A nanobody against an HPt domain-containing protein

The target, an HPt domain-containing protein from unclassified Bacteroidota, has the sequence: MPNQASNQYHLTKLYSFIGEEPGPVKEMVVIFLQSSTELLQDISTGITLQDFEKISKAAHKLKPSLDIFGIDDMYDTIREIELNARNKTNPDLIKQRIDQLENRLKPAILQMREDYSL

The starting binder, a nanobody of 123 residues, has the sequence: QVQLVESGGGLVQAGGSLRLSCAASESTFSDLVLGWFRQAPGPEREFVATISAGDSITYYRNSVKGRFTISRDNAKNTVYLQMNNMKPEDTAVYYCAALYGYPGLTEEDYDYWGQGTQVTVSS

The two are predicted to dock like this:
Amino acid sequence: MPNQASNQYHLTKLYSFIGEEPGPVKEMVVIFLQSSTELLQDISTGITLQDFEKISKAAHKLKPSLDIFGIDDMYDTIREIELNARNKTNPDLIKQRIDQLENRLKPAILQMREDYSL
Amino acid sequence: QVQLVESGGGLVQAGGSLRLSCAASESTFSDLVLGWFRQAPGPEREFVATISAGDSITYYRNSVKGRFTISRDNAKNTVYLQMNNMKPEDTAVYYCAALYGYPGLTEEDYDYWGQGTQVTVSS
């Protein structure tokens, strides 16, 4: 059922770390879906509360998750969120980049849920 | 802050076994995700194993599955790596790492690091 690759995400790097056995791979997909949802919520809450440390820490942790699951085209966007949050600058830009990130991740998350019957 | 100190490294013959320990200075140790990474000559520390907080679910680098076992003793604030059937390619500096959250597979996922312990496997 799970596909080897799609244009929304790919598992090449995950496979190199933990192998291709469906059980462990599905467990890591579940973890990614949970953690990315929580980290995106932390970023959104941080904007609302002007809590730049929360934004910076969440963005920092999200970066390797995007790499592991082959979502490389958002790597600069998430870095820009992290940098501006660390410097406490450009909250409107941060919000704009969060919207870009969410719009990119939504179809990847949906495809992962379909691919793994989640 | 979490301080981590590895011990148990050394020289071992191929096919032999070695057990690494990592003591943590943190009273919230049971809430930590713990991991082992290793660095051979090269730019990156590579994932070896990780163990979740709470339910102690384990994940392993594919090349060490069946040979290495990560475990934790929350009463002693210690995480272990039992390394069996060791091979020359296991030679590296081994690092203990920790984070609060979900298990991670890359060094960027981990917030706290030990100083490392050398493991050398002779052929």
């Amino acid at each position: 059922m799970p596909n080897q690759a799609s244009n929304q995400y790919h598992l090449t790097k995950l496979y190199s770390f933990i192998g291709e056995e469906p059980g462990p791979v599905k467990e890591m997909v579940v973890i990614f879906l949970q953690s990315s949802t929580e980290l995106l919520q932390d970023i959104s809450t941080g904007i609302t509360l002007q809590d730049f440390e929360k934004i910076s820490k969440a963005a920092h942790k999200l970066k390797p998750s995007l790499d592991i699951f082959g979502i490389d085209d958002m790597y600069d966007t998430i870095r820009e969120i992290e940098l501006n949050a660390r410097n406490k600058t450009n909250p409107d830009l941060i919000k704009q980049r969060i919207d870009q990130l969410e719009n990119r991740l939504k179809p990847a998350i949906l495809q992962m849920r379909e691919d793994y019957s989640l | 802050q979490v301080q981590l100190v590895e011990s148990g490294g050394g020289l071992v013959q191929a096919g032999g076994s070695l057990r690494l320990s990592c003591a943590a200075s943190e009273s919230t140790f049971s809430d930590l995700v713990l991991g082992w990474f290793r660095q051979a000559p090269g730019p990156e520390r590579e994932f070896v194993a990780t163990i979740s907080a709470g339910d102690s679910i384990t994940y392993y680098r594919n090349s060490v599955k069946g040979r290495f076992t990560i475990s934790r003793d929350n009463a002693k604030n210690t995480v272990y790596l039992q390394m069996n059937n060791m091979k020359p390619e296991d030679t590296a500096v081994y690092y203990c790492a920790a984070l609060y959250g979900y298990p991670g597979l890359t060094e960027e996922d981990y917030d706290y690091w030990g100083q490392g312990t050398q493991v050398t496997v002779s052929s």

The site is mostly helical. It includes a hydrophobic group of target residues (F17, I18, M28 and I31), a polar stretch (Q34, S35 and E38), and a patch running from H60 and K61 through P64 and S65 to I68. The nanobody meets it with CDR3, with Y59 in CDR2, and with framework residues N62 and K65. Numbering is sequential along each chain and follows no antibody scheme.

Every structure here is a model, and every outcome is a prediction drawn from it, not a measurement. Each variant is built on and compared with the reference, the best design so far, which is initially the starting binder.

The first variant combines L105→Y and D109→T in CDR3. Binder L105 sits against target F17, I18 and M28, while D109 only grazes K61 and P64. Predicted affinity decreases sharply. The model cannot place this binder reliably, so there are no new contacts to read. Tyrosine may be too bulky or polar for the leucine's surroundings, but either replacement could be responsible.

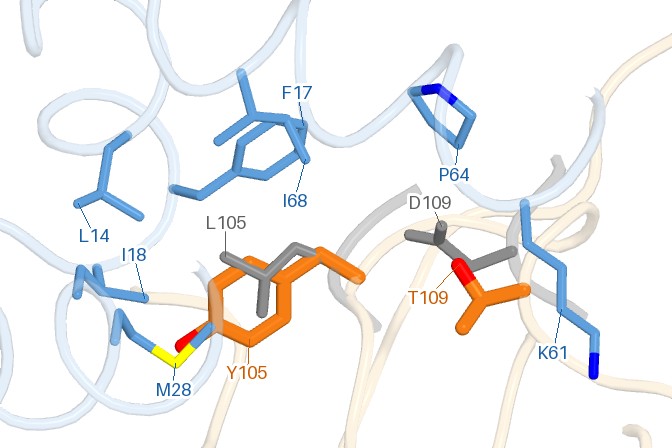
L105→Y and D109→T with target F17, I18, M28, K61 and P64; old side chains are gray, new ones orange and target residues blue. Only one of the repeated predictions is pictured each time, with dashes for its possible hydrogen bonds; the discussion ignores those that don't recur across predictions.

Next come E108→M and D109→Q. Binder E108 rests on target P64, and D109 lies at the fringe of K61 and P64. This variant is predicted to bind much more tightly and becomes the reference. M108 lies against both H60 and P64, while Q109 contacts P64 and hydrogen-bonds to S65. A proline ring offers a carboxylate no partner, so neutral side chains that can cover it probably suit this patch better. The gain belongs to the pair.

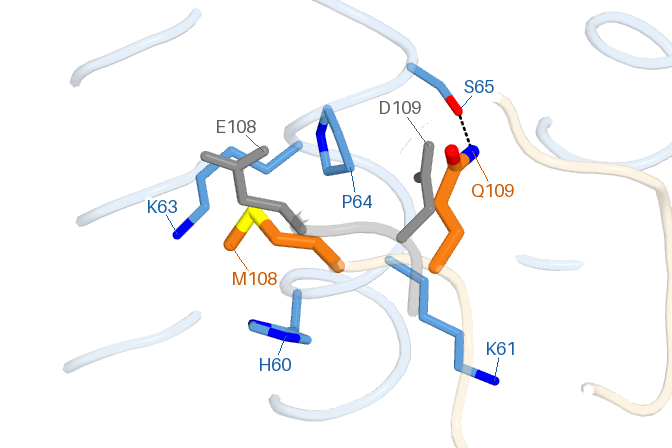
E108→M and D109→Q with target H60, K61, K63, P64 and S65.

Y102→P replaces a CDR3 tyrosine that lies along target Q34, S35 and E38. The replacement is expected to hurt badly. Proline touches I31 and S35 but no longer reaches Q34 or E38. It probably covers too little of the helix, and its constrained backbone may also disturb the loop.

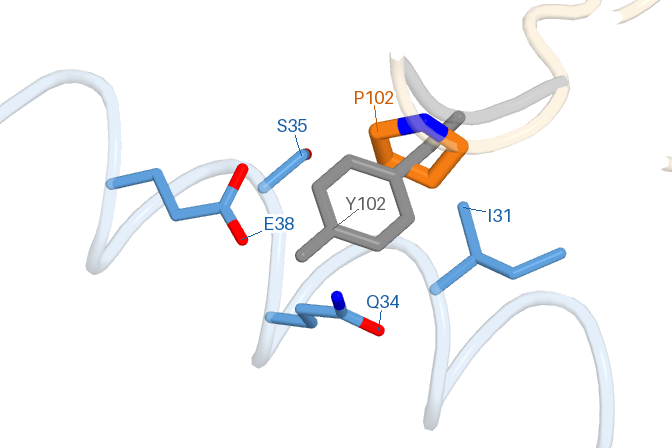
Y102→P with target I31, Q34, S35 and E38.

Another variant joins Y102→P with Q109→E. In the reference, Y102 spans the same polar stretch, and Q109 contacts target P64 and bonds to S65. Predicted affinity falls far below the reference. P102 touches only I31, E109 loses the hydrogen bond and hardly meets P64 or S65, and binder N62 loses contact with I18. Since proline alone is already costly, the effect of the glutamate is unclear.

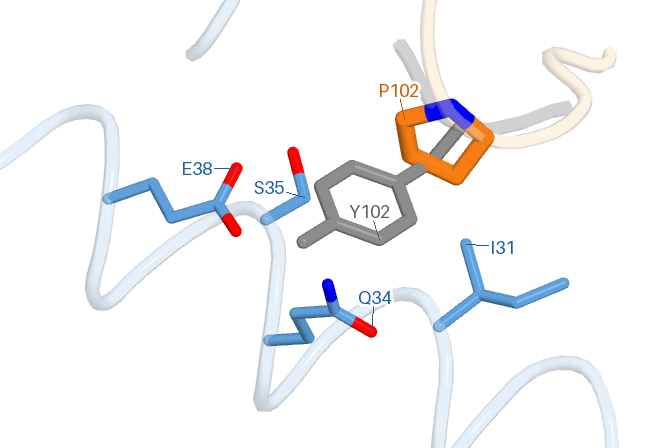
Y102→P with target I31, Q34, S35 and E38.

T106→I and M108→H alter two CDR3 residues flanking target P64, with T106 also touching I68 and M108 also touching H60. The pair is predicted to bind much more weakly. I106 adds a contact with F17, whereas H108 gives up the methionine's packing and makes a backbone hydrogen bond to H60. Lost cover over P64 or crowding at position 106 could each explain the result.

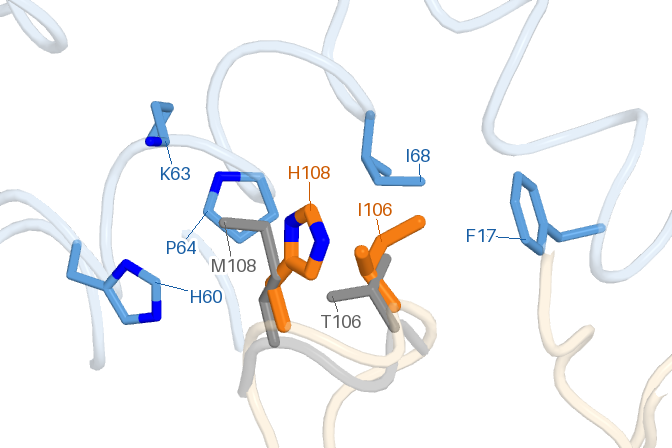
T106→I and M108→H with target F17, H60, K63, P64 and I68.

The next replacements are L105→V and D111→P. Binder L105 nestles among target F17, I18 and M28, and D111, also in CDR3, forms a salt bridge with K61. Together they are expected to hurt considerably. The shorter valine only brushes M28 and I68, and proline makes no lasting contact. A hydrophobic contact and a charge pair go at once, and either loss could matter.

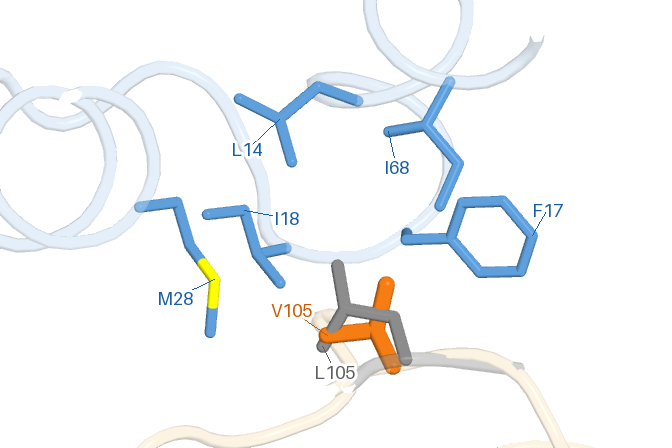
L105→V with target L14, F17, I18, M28 and I68.

L105→P and T106→W change neighbors that respectively touch the target's hydrophobic group and its P64 and I68. Predicted affinity drops steeply. No dependable arrangement of the complex emerges, so contacts cannot explain the drop. Proline may distort the loop, or tryptophan may not fit.

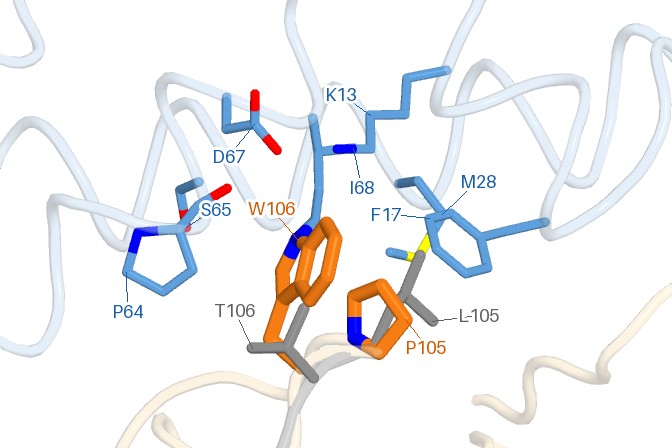
L105→P and T106→W with target F17, M28, P64 and I68.

Y59→S in CDR2 is paired with P103→I in CDR3. Binder Y59 lies against target E27, M28 and I31, and P103 touches I31. Predicted affinity is essentially unchanged, and the reference stays. Serine makes only faint contact with I18 and M28, but I103 reaches both M28 and I31, and binder I57 now touches I31. The new hydrophobic contacts may make up for the missing ring, so this does not show that position 59 is unimportant.

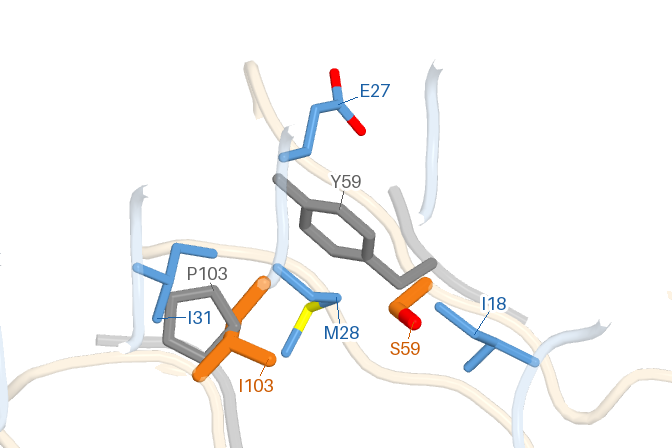
Y59→S and P103→I with target I18, E27, M28 and I31.

Y102→Q and T106→E replace the ring along target Q34, S35 and E38 and the threonine beside P64 and I68. The variant is predicted to bind far more weakly. Q102 touches only I31. E106 contacts F17, P64 and I68 and forms a salt bridge with target K13, but also comes close to the like charge of D67. The new bridge apparently cannot offset the lost ring, the repulsion, or both.

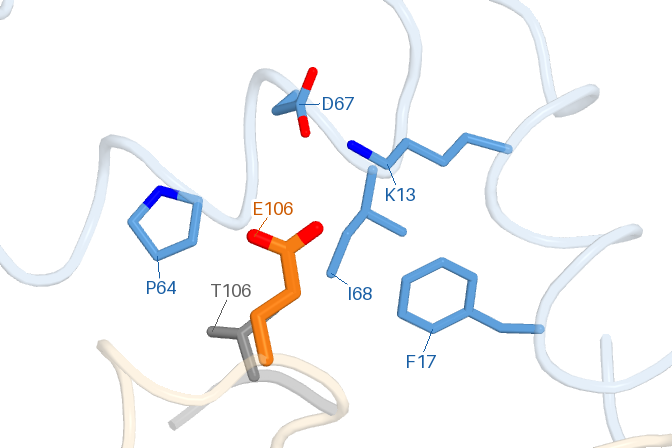
T106→E with target K13, F17, P64, D67 and I68.

L105→V returns, now with D111→G, changing the leucine against target F17, I18 and M28 and the aspartate paired with K61. Predicted affinity decreases greatly. The binder's placement is too uncertain to give contacts. A shorter hydrophobic side chain, a missing charge and a more flexible backbone are all possible causes.

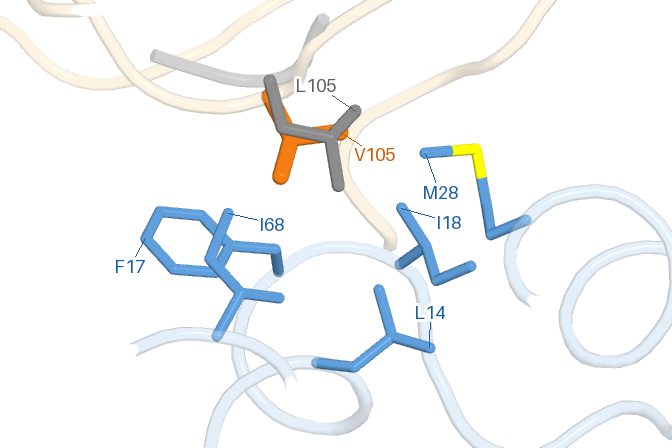
L105→V with target L14, F17, I18, M28 and I68.

Y59→W comes with G101→R. Binder Y59 touches target E27, M28 and I31, while G101 in CDR3 makes no consistent contact. This variant is predicted to bind more tightly, and both replacements enter the reference. Tryptophan keeps the tyrosine's contacts, extends to I18 and P24, and hydrogen-bonds to the P24 backbone. R101 forms a salt bridge with E38. Elsewhere, binder K65 pairs with target E21, L105 gains the contact with I68 that T106 loses, and N62 leaves I18. The broader ring and the new charge pairs plausibly contribute, though their shares are unknown.

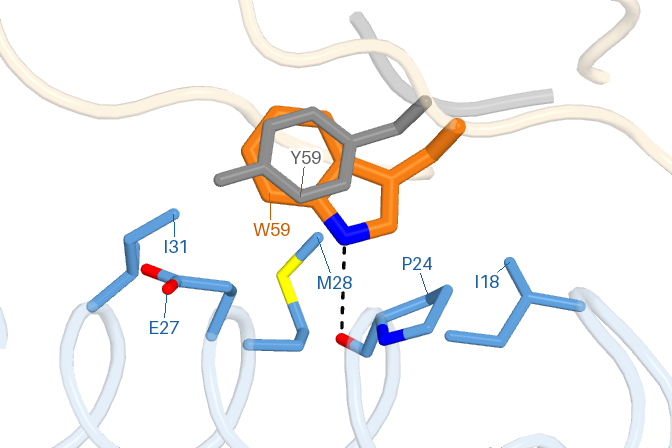
Y59→W with target I18, P24, E27, M28 and I31.

R101→K and Y102→F change the two residues that meet target E38. R101 forms the salt bridge, while Y102 hydrogen-bonds to E38 and lies along I31, Q34 and S35. Predicted affinity holds about level, and the reference is kept. Lysine preserves the bridge and leans on E38, and phenylalanine retains the ring's contacts without the hydrogen bond. This suggests that the hydroxyl is dispensable, at least alongside K101.

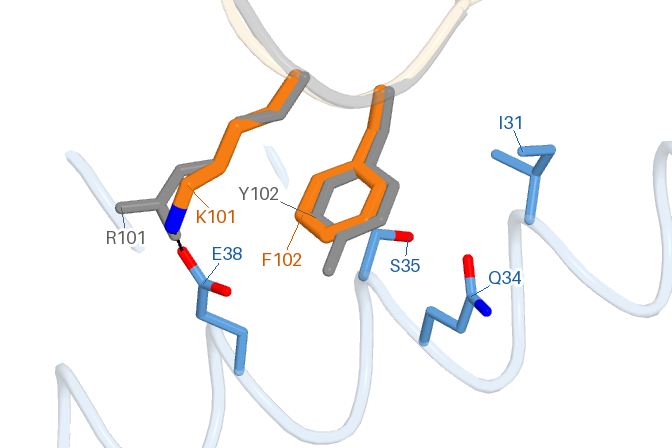
R101→K and Y102→F with target I31, Q34, S35 and E38.

Y102→N alone replaces that tyrosine, with its contacts from target I31 to E38 and its hydrogen bond. It is expected to hurt a great deal. Asparagine still bonds to E38, but its packing shrinks to I31 and S35, and binder F47 loses a contact with F17. Read with the phenylalanine, proline and glutamine variants, this suggests that aromatic coverage matters more than the hydrogen bond.

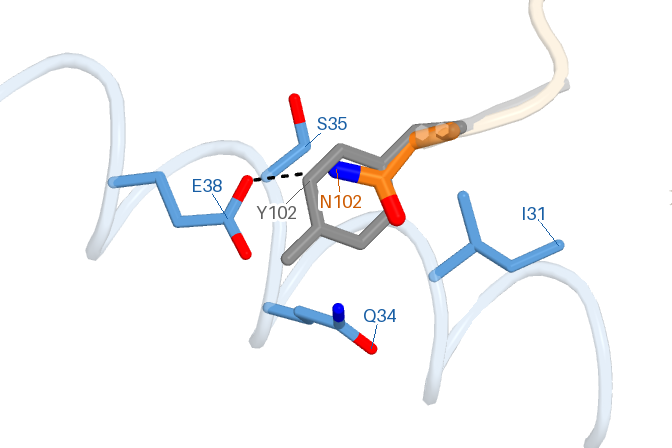
Y102→N with target I31, Q34, S35 and E38.

D111→S replaces only the aspartate that pairs with target K61. The binder is predicted to bind much more weakly. Serine finds no stable partner, and new contacts from binder F47 to I18 and from N62 to G19 do not compensate. The salt bridge therefore seems important. Its loss could also account for both L105→V results, leaving the valine's own effect unresolved.

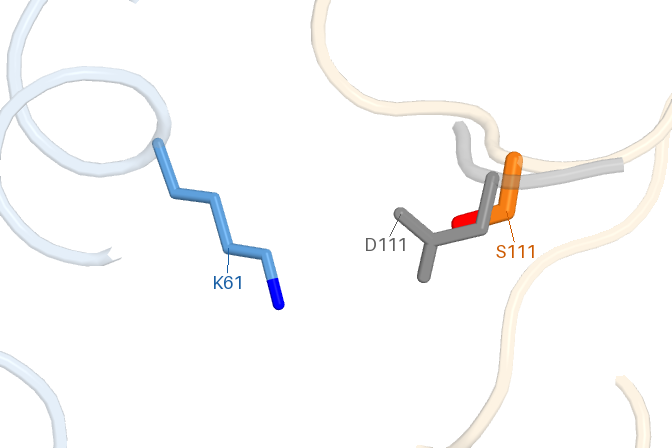
D111→S with target K61.

T106→S removes a methyl group from a residue that now touches only target P64. Predicted affinity increases, and the variant becomes the reference. Serine keeps the P64 contact. Binder Q109 gains contact with K61 and a hydrogen bond to its backbone, N62 returns to I18, and L105 loses I68. The smaller side chain may let the loop settle more closely, which is consistent with the poorer predictions for the paired variants carrying I, W or E here.

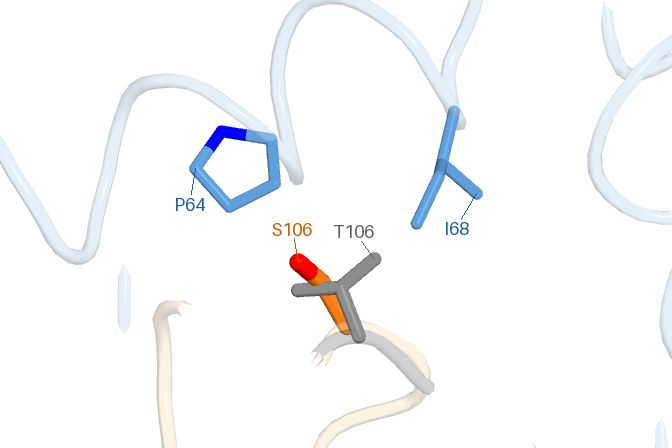
T106→S with target P64 and I68.

The best design overall carries Y59→W, G101→R, T106→S, E108→M and D109→Q. It is predicted to bind much more tightly than the starting binder, and its interface is modeled with confidence.

Its sequence is: QVQLVESGGGLVQAGGSLRLSCAASESTFSDLVLGWFRQAPGPEREFVATISAGDSITWYRNSVKGRFTISRDNAKNTVYLQMNNMKPEDTAVYYCAALYRYPGLSEMQYDYWGQGTQVTVSS

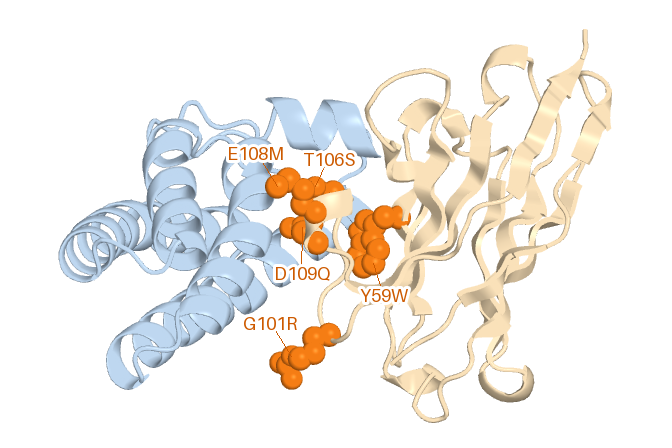
The whole final complex, with the target pale blue, the binder pale orange and the side chains that differ from the start as orange spheres.

For this target, the predictions most clearly favor an aromatic ring at binder position 102 along I31, Q34 and S35, an aspartate at 111 facing K61, and a small serine at 106 beside P64. With evidence only from paired replacements, they also favor neutral M108 and Q109 around P64, a broad tryptophan at 59 reaching from P24 to I31, and arginine or lysine at 101 facing E38. Leucine at 105 against F17, I18 and M28 is the safest choice, although it is never replaced alone. Framework N62 and K65 remain unchanged throughout, bonding to the target backbone at F17 and I18. The predictions argue against small or nonaromatic residues at 102, loss of the charge at 111 and, more tentatively, bulky or acidic residues at 106.